An exposed tryptophan on a β-strand was the landmark of this site on the single-stranded DNA-binding protein from Ignavibacteriota. The starting design, a 94-residue minibinder, laid helix 3 across that strand and its neighbours, while helices 1 and 4 flanked an acidic target helix bearing two phenylalanines.

Target sequence: MSRTLNKVMLIGNVGKEPELKETPGGVPVTSFRMATSESWKDKDGYLKEHTDWHTVVAWRGLAKVIDKLVTKGTRIYIEGRLQTRNYEDSDGNRRQVVEILADNMLILDDRKNGKSRDDDEEDYDYDFNSDFSSKSKEIDDDFDSRFND

Starting binder: MSREERKEKLLEFFEWLLEFVERAYGSPKGFAGNFIRELKKLIEAVREGLEDPEDAMDRFLWDHKEDYPDDPEAMQLYKDASRVFVKFLKKLNQ

Modelled complex:
Amino acid sequence: MSRTLNKVMLIGNVGKEPELKETPGGVPVTSFRMATSESWKDKDGYLKEHTDWHTVVAWRGLAKVIDKLVTKGTRIYIEGRLQTRNYEDSDGNRRQVVEILADNMLILDDRKNGKSRDDDEEDYDYDFNSDFSSKSKEIDDDFDSRFND
Amino acid sequence: MSREERKEKLLEFFEWLLEFVERAYGSPKGFAGNFIRELKKLIEAVREGLEDPEDAMDRFLWDHKEDYPDDPEAMQLYKDASRVFVKFLKKLNQ
């Protein structure tokens, strides 16, 4: 039995306002970036600053709460864990994505403003008569032939 | 429909999708190869009882949707797969 720990805790500020989306299966999900910054003085007394950006993903109930309460610039506490995935991009290069899967959050601004806008998150297929339509039609026809009897 | 029967039907759909992508994309490298490899892992995990089939596919399609922002063919594959997955779920729920 091995013991490990995967825990992230961040306090920082939200970049662009999070948007609530749904997976194909209808599960609520949101993703947003948040900034953390360090500052220090160098030997000559000049102030230096470095900012890191982190991608945070939240699912289900937490995603809905974030959608209701979090806006651009919100000061937020996030805790969760790192998740990584690897993929091969179009050039054949291995790429790694690192995200923080949020377990919990706290708003540190104490803002009361709710979101009431209904952003148009309609699930539009990228609807062109584009050069990819032949494979799209092929998969639909093959699906219908296999499963629609 | 029993939970076991629903699982078997979803595995049938996943294997059909795998076979389609293998056939339609030829000798896949890049996005199509990744799709095939990850879908194979998903099928195995579901068969071993390690993953719920609907949750696993749903997360798979979501996680990779934005990995190829400058590749319209890759984006279209994930859109098409999502569309047929939703069609299949609607059939199962009827």

All structures and effects on binding were predicted by computation, not measured. Each candidate changed the incumbent, meaning the best binder so far.

## Candidate 1: position 58

The change was D to Y at position 58 in helix 3, where the aspartate hydrogen-bonded to target T23 and the G25 backbone. In the modelled complex, the variant bound less favorably than the incumbent. The tyrosine lay against target T23, V27 and W59 but made neither hydrogen bond, which probably cost more than the ring supplied.

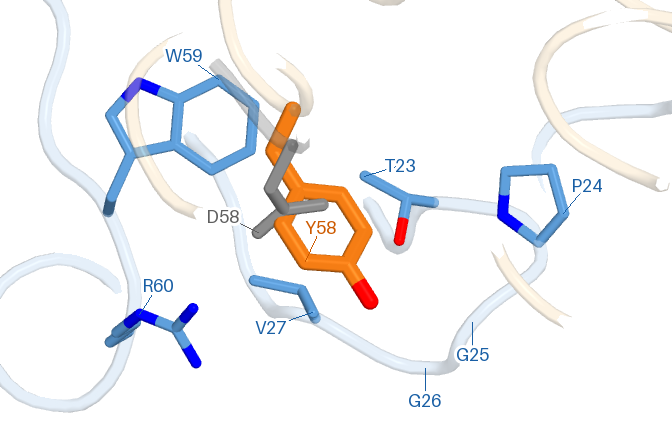
D to Y at position 58 near target T23, G25, V27 and W59, with the old side chain gray, the new orange and target residues blue. These views use one predicted model apiece and draw its polar contacts as dashes; a bond that most other predictions lack is treated as absent in the text.

## Candidate 2: positions 63, 67 and 72

This candidate combined D to E at positions 63 and 67 with P to V at position 72. Both helix 3 aspartates met target R85, and D67 also touched target Y87; the proline had no steady partner. The result was predicted to be inferior to the incumbent. It could not be placed reliably on the target, so no contacts explained the loss.

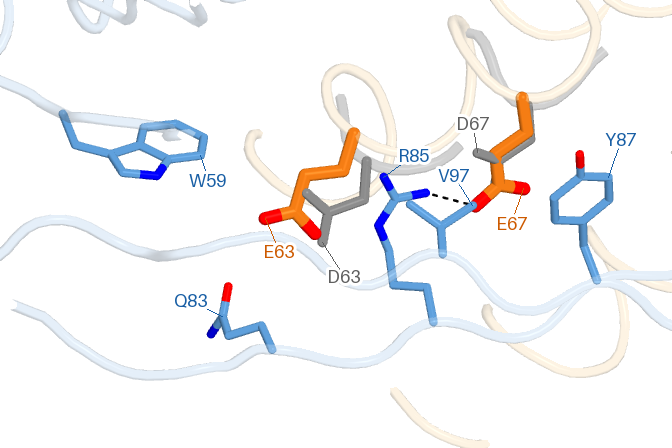
D to E at positions 63 and 67, near target R85 and Y87.

## Candidate 3: position 12

E to D at position 12 shortened a helix 1 residue that paired with target R146 and touched F147. As modelled, the mutant looked like a wash and was not kept. The F147 contact went but the salt bridge survived, suggesting that the extra length mattered little.

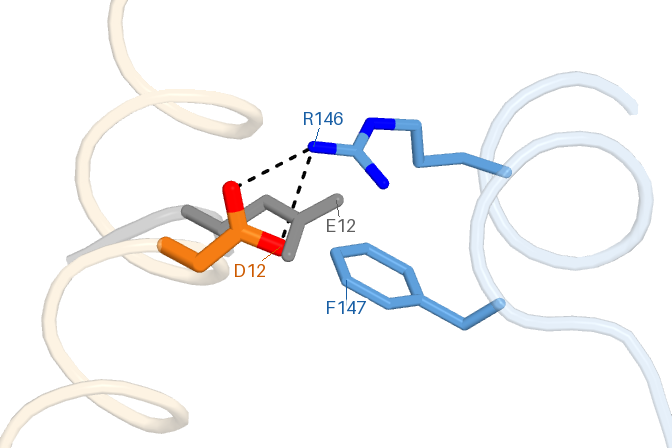
E to D at position 12, beside target R146 and F147.

## Candidate 4: positions 20 and 66

F to W at position 20 came with E to R at position 66. The phenylalanine, in helix 1, rested on target E138, I139 and D142; the glutamate, in helix 3, had no stable contact. The predicted hold on the target tightened, and this became the incumbent. The larger ring also reached target K135, while the arginine formed a salt bridge with target E99 despite lying near positively charged R85. Either could have supplied the gain.

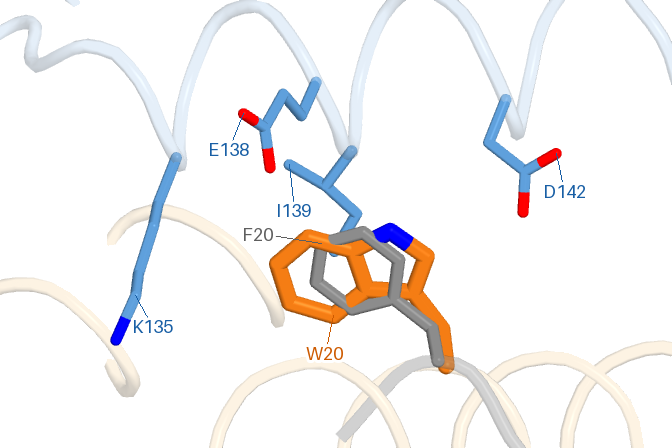
F to W at position 20, with target K135, E138, I139 and D142.

## Candidate 5: positions 30, 66 and 88

The changes were G to K at position 30, R to H at position 66 and F to I at position 88. The loop glycine's backbone bonded to target E88, the arginine paired with target E99, and the helix 4 phenylalanine met target F143 and F147. Computed affinity was lower than the incumbent's. The lysine paired with target E88 and the isoleucine kept both partners, but the histidine left target E99 for Y124. The lost salt bridge or the smaller hydrophobic side chain may have been responsible.

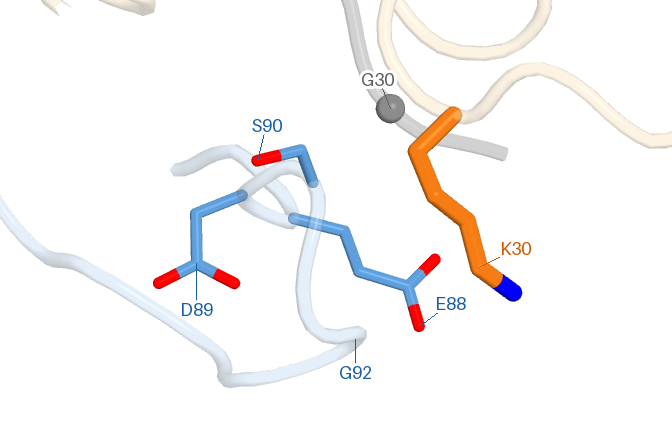
G to K at position 30, near target E88 and D89.

## Candidate 6: positions 20 and 79

W to F at position 20 reverted the ring that reached target K135, and K to R at position 79 replaced a helix 4 lysine paired with target D131. In the modelled complex, the variant bound about as favorably as the incumbent, which stayed. Both contacts disappeared, although binder E73 gained a salt bridge to target K135. This hinted that binder R66 had mattered more than the tryptophan in candidate 4.

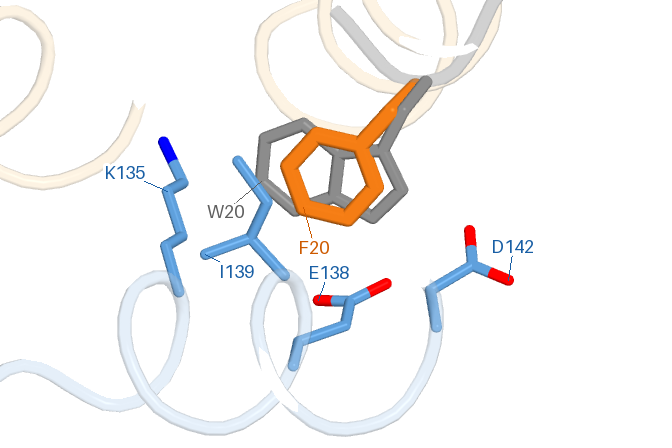
W to F at position 20, with target K135, E138, I139 and D142.

## Candidate 7: position 58

D to N at position 58 removed the charge from the residue bonded to target T23 and G25. The prediction made this binder superior to the incumbent, and it was carried forward. Asparagine kept both hydrogen bonds and added contact with target V27. Unlike tyrosine, it preserved the polar fit, and a neutral amide was probably easier to bury than a carboxylate.

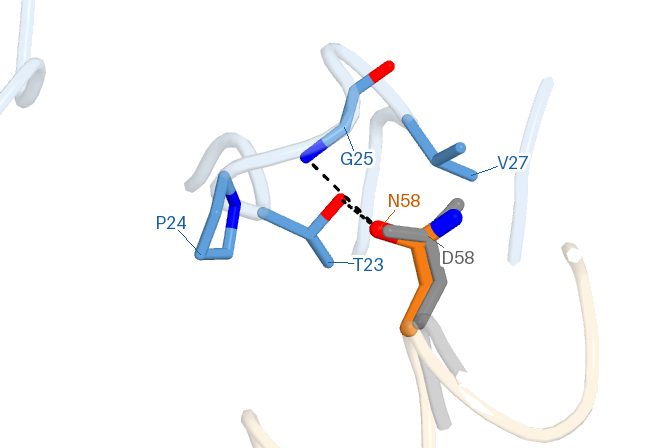
D to N at position 58, beside target T23, G25 and V27.

## Candidate 8: positions 59, 68 and 76

This candidate carried R to H at position 59, Y to N at position 68 and Q to E at position 76. On the target, the arginine touched W59, the loop tyrosine covered Y87, E88 and D89, and the glutamine bonded to D131 and S136. The mutant looked like a step backward in the prediction. The histidine stayed on target W59 and the glutamate switched to target S133, but the asparagine held nothing steadily, making the missing ring a plausible cause.

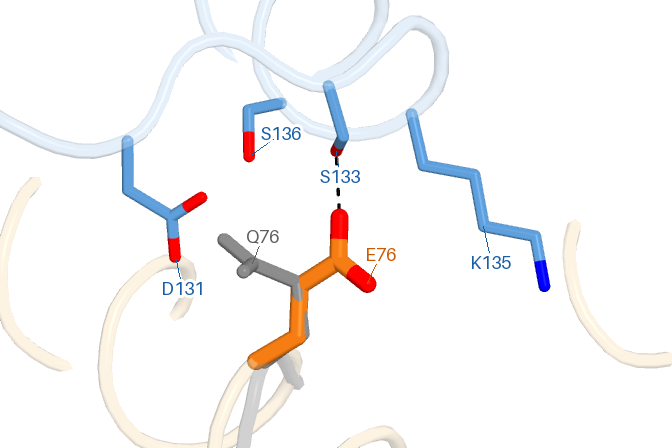
Q to E at position 76, near target D131, S133 and S136.

## Candidate 9: positions 12 and 24

In helix 1, E to D at position 12 accompanied A to G at position 24. The glutamate now only grazed target R146 and F147, and the alanine's backbone bonded to target K135. The expected hold was essentially unchanged, and the incumbent stayed. The contacts persisted too, as was reasonable for a marginal residue and a bond that needed no side chain.

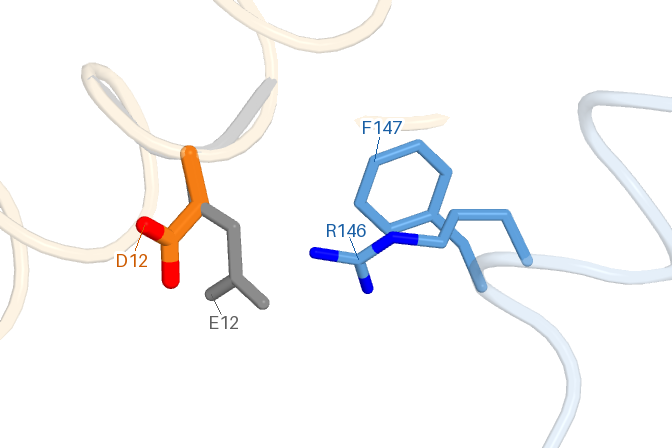
E to D at position 12, with target R146 and F147.

## Candidate 10: positions 59, 65 and 76

R to I at position 59, K to L at position 65 and Q to K at position 76 came together. The arginine lay on target W59, the lysine had no regular partner, and the glutamine bonded to target D131 and S136. Predicted affinity fell below the incumbent's. The isoleucine kept the tryptophan contact and the leucine made none, but the new lysine lost the glutamine's bonds and merely brushed target K135. Helix 1 also lost its contacts with K135, possibly because the like charge displaced it.

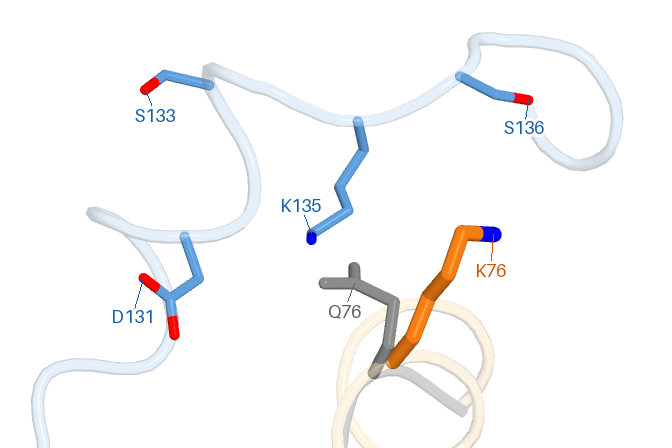
Q to K at position 76, near target D131, K135 and S136.

## Candidate 11: positions 38, 67 and 82

The changes were E to H at position 38, D to V at position 67 and S to Q at position 82. On the target, the helix 2 glutamate skimmed N86, the aspartate engaged R85 and Y87, and the helix 4 serine sat against P24 and F128. The variant was modelled to bind far less favorably than the incumbent, with no trustworthy arrangement of the complex. A lost salt bridge or crowding at position 82 could only be guessed at.

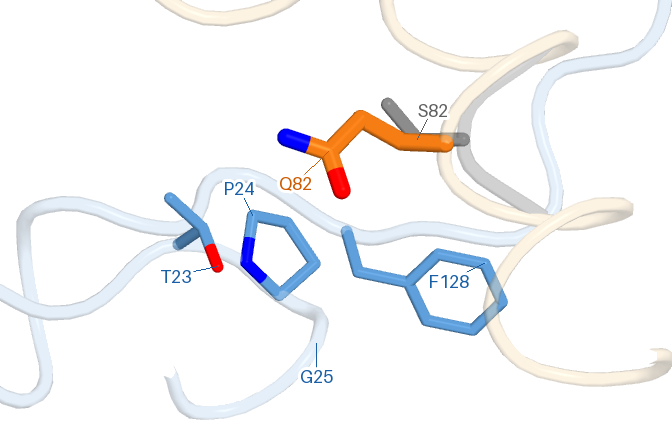
S to Q at position 82, beside target P24 and F128.

## Candidate 12: position 62

W to I at position 62 replaced a helix 3 ring spread over target V29, S31, V57 and W59. The computed result was inferior to the incumbent. Isoleucine touched only target T23, and binder S82 and R83 lost target F128. A short, branched side chain apparently could not cover this sheet surface as an aromatic ring did.

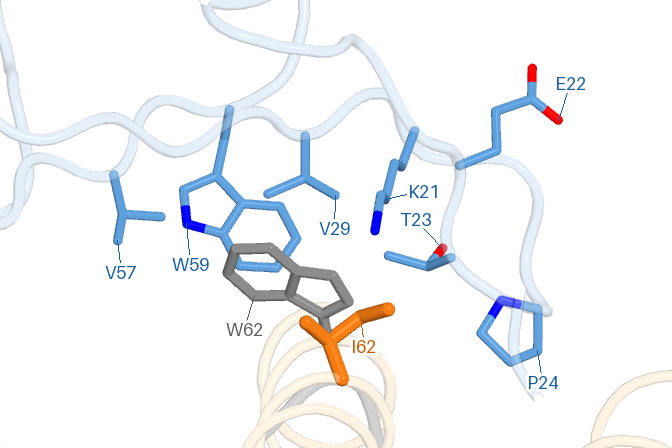
W to I at position 62, with target T23, V29, V57 and W59.

## Candidate 13: position 87

K to R at position 87 altered a helix 4 residue that leaned on target F143 and paired with D144. The mutant looked no better or worse in the prediction and was set aside. Arginine kept both contacts and added a salt bridge to target D140, perhaps worth little in competition with water.

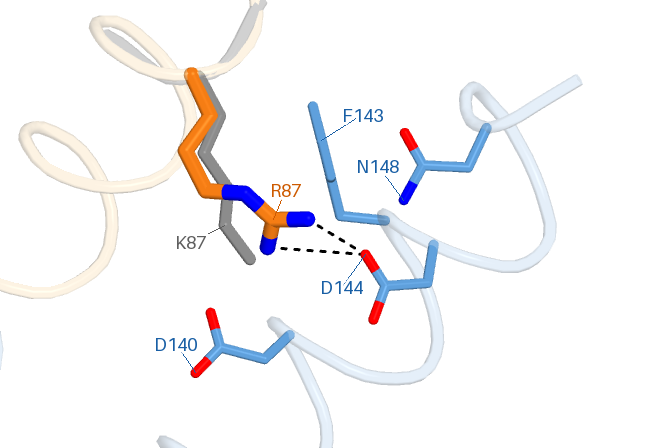
K to R at position 87, near target D140, F143 and D144.

## Candidate 14: positions 62, 63 and 69

This candidate joined W to Y at position 62, D to N at position 63 and P to E at position 69. The tryptophan covered the patch around target V29 and W59, the aspartate paired with target R85 close to E99, and the loop proline had no lasting contact. The modelled hold tightened, and all three changes entered the incumbent. Tyrosine retained target V29 and W59, asparagine hydrogen-bonded to target R85, and glutamate stayed free. Relief of repulsion from target E99 may have helped, though no change was tested alone.

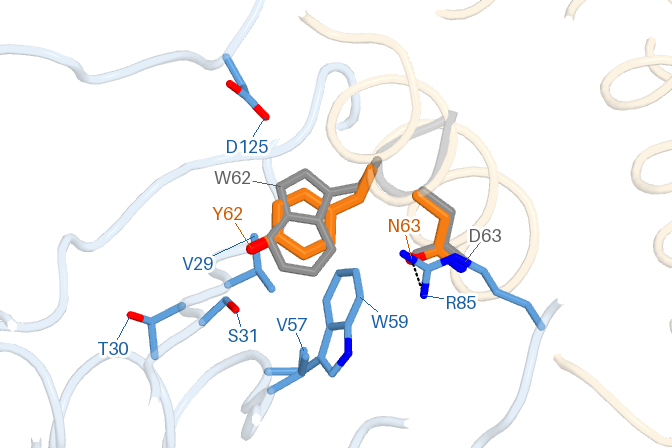
W to Y at position 62 and D to N at position 63, with target V29, W59 and R85.

## Candidate 15: positions 13, 59 and 79

F to M at position 13 came with R to I at position 59 and K to R at position 79. On the target, the phenylalanine met F143 and F147, the arginine met W59, and the lysine grazed D127, F128 and S130. Expected affinity was about the same, so the incumbent remained. Methionine lost target F143, isoleucine kept target W59, and the new arginine engaged target F128 and D131. Loss and gain may have cancelled.

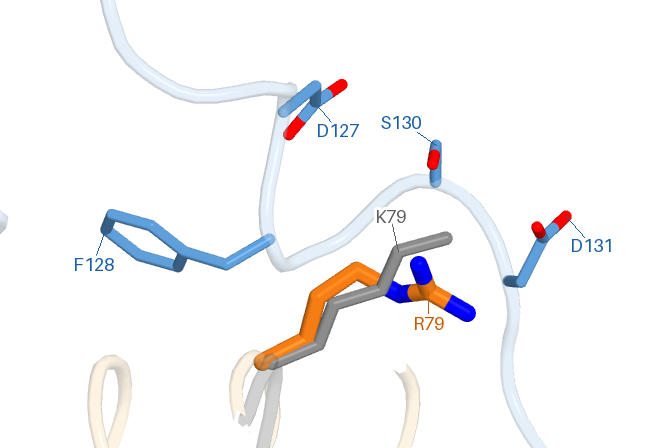
K to R at position 79, near target F128 and D131.

## Candidate 16: positions 67 and 78

D to S at position 67 was paired with Y to P at position 78. The aspartate engaged target R85 and Y87, while the tyrosine rested on target P24 and Y126. In the modelled complex, the variant bound far less favorably than the incumbent. Serine reduced the R85 salt bridge to a hydrogen bond, and proline lost the tyrosine's contacts. Lacking a backbone amide hydrogen, it may also have disturbed helix 4.

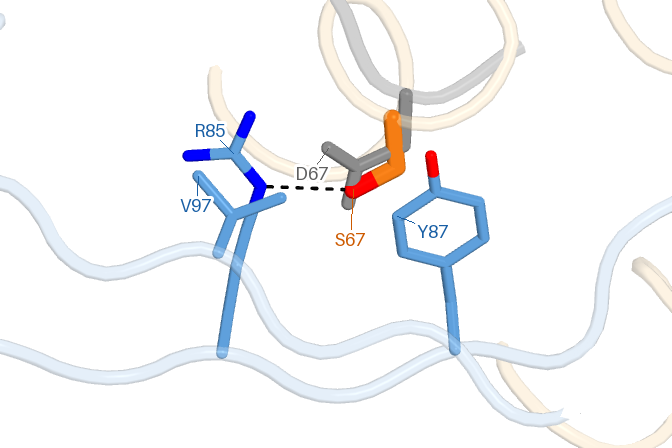
D to S at position 67, beside target R85 and Y87.

## Candidate 17: positions 59, 76 and 84

The changes were R to Y at position 59, Q to E at position 76 and V to I at position 84. On the target, the arginine touched W59, the glutamine bonded to S136, and the valine met I139 and F143. The binder was predicted to be on par with the incumbent and was not kept. Tyrosine stayed on target W59, glutamate bonded to target S133, and isoleucine added target D140, while a few polar contacts went elsewhere. This tolerance of glutamate strengthened the suspicion that losing binder Y68 had hurt candidate 8.

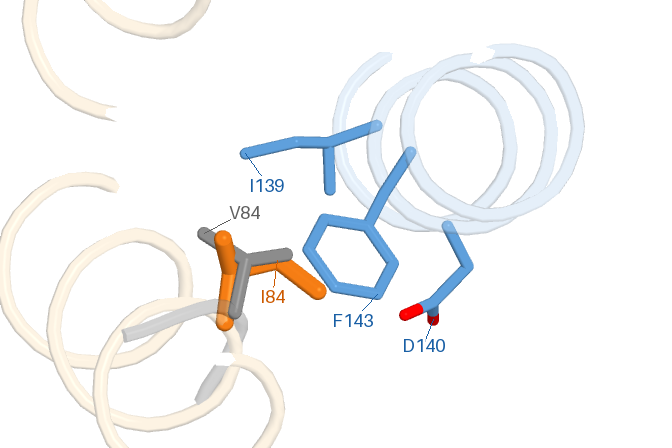
V to I at position 84, with target I139, D140 and F143.

## The best design and what the predictions favored

Candidate 14 was the best overall and was predicted to bind far better than the start. It carried W20, N58, Y62, N63, R66 and E69.

Final binder: MSREERKEKLLEFFEWLLEWVERAYGSPKGFAGNFIRELKKLIEAVREGLEDPEDAMNRFLYNHKRDYEDDPEAMQLYKDASRVFVKFLKKLNQ

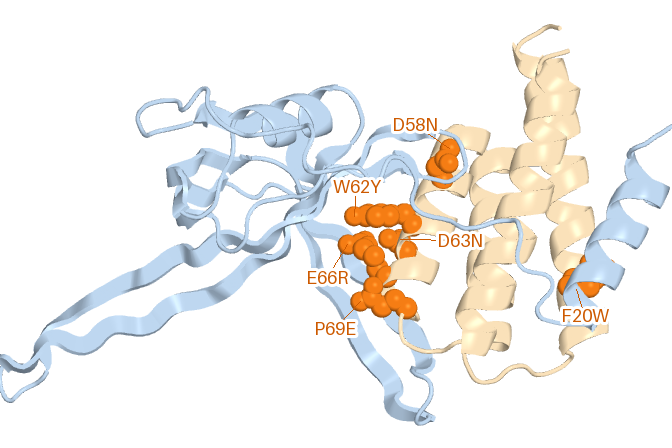
The final complex, with the target pale blue, the binder pale orange and side chains that differ from the start as orange spheres.

Around the target's helix, the predictions kept binder F13, W16, W20, V84 and F88 against target I139, F143 and F147, with binder R23 and R83 pairing with nearby acids. Conservative changes at binder positions 12, 24, 79, 84 and 87 appeared to matter little, and position 59 accepted varied side chains.

Along the target's strands, the predictions favored a small neutral amide at binder position 58 and an aromatic ring at 62, the two preferences backed by single changes. Combined changes suggested, less certainly, an amide at 63, arginine at 66 facing target E99, aspartate at 67 facing target R85, and tyrosine at 68 over target Y87. The predictions argued against a bulky ring at 58 or isoleucine at 62 and, more tentatively, against lysine at 76, proline at 78, glutamine at 82 or replacing the aspartate at 67.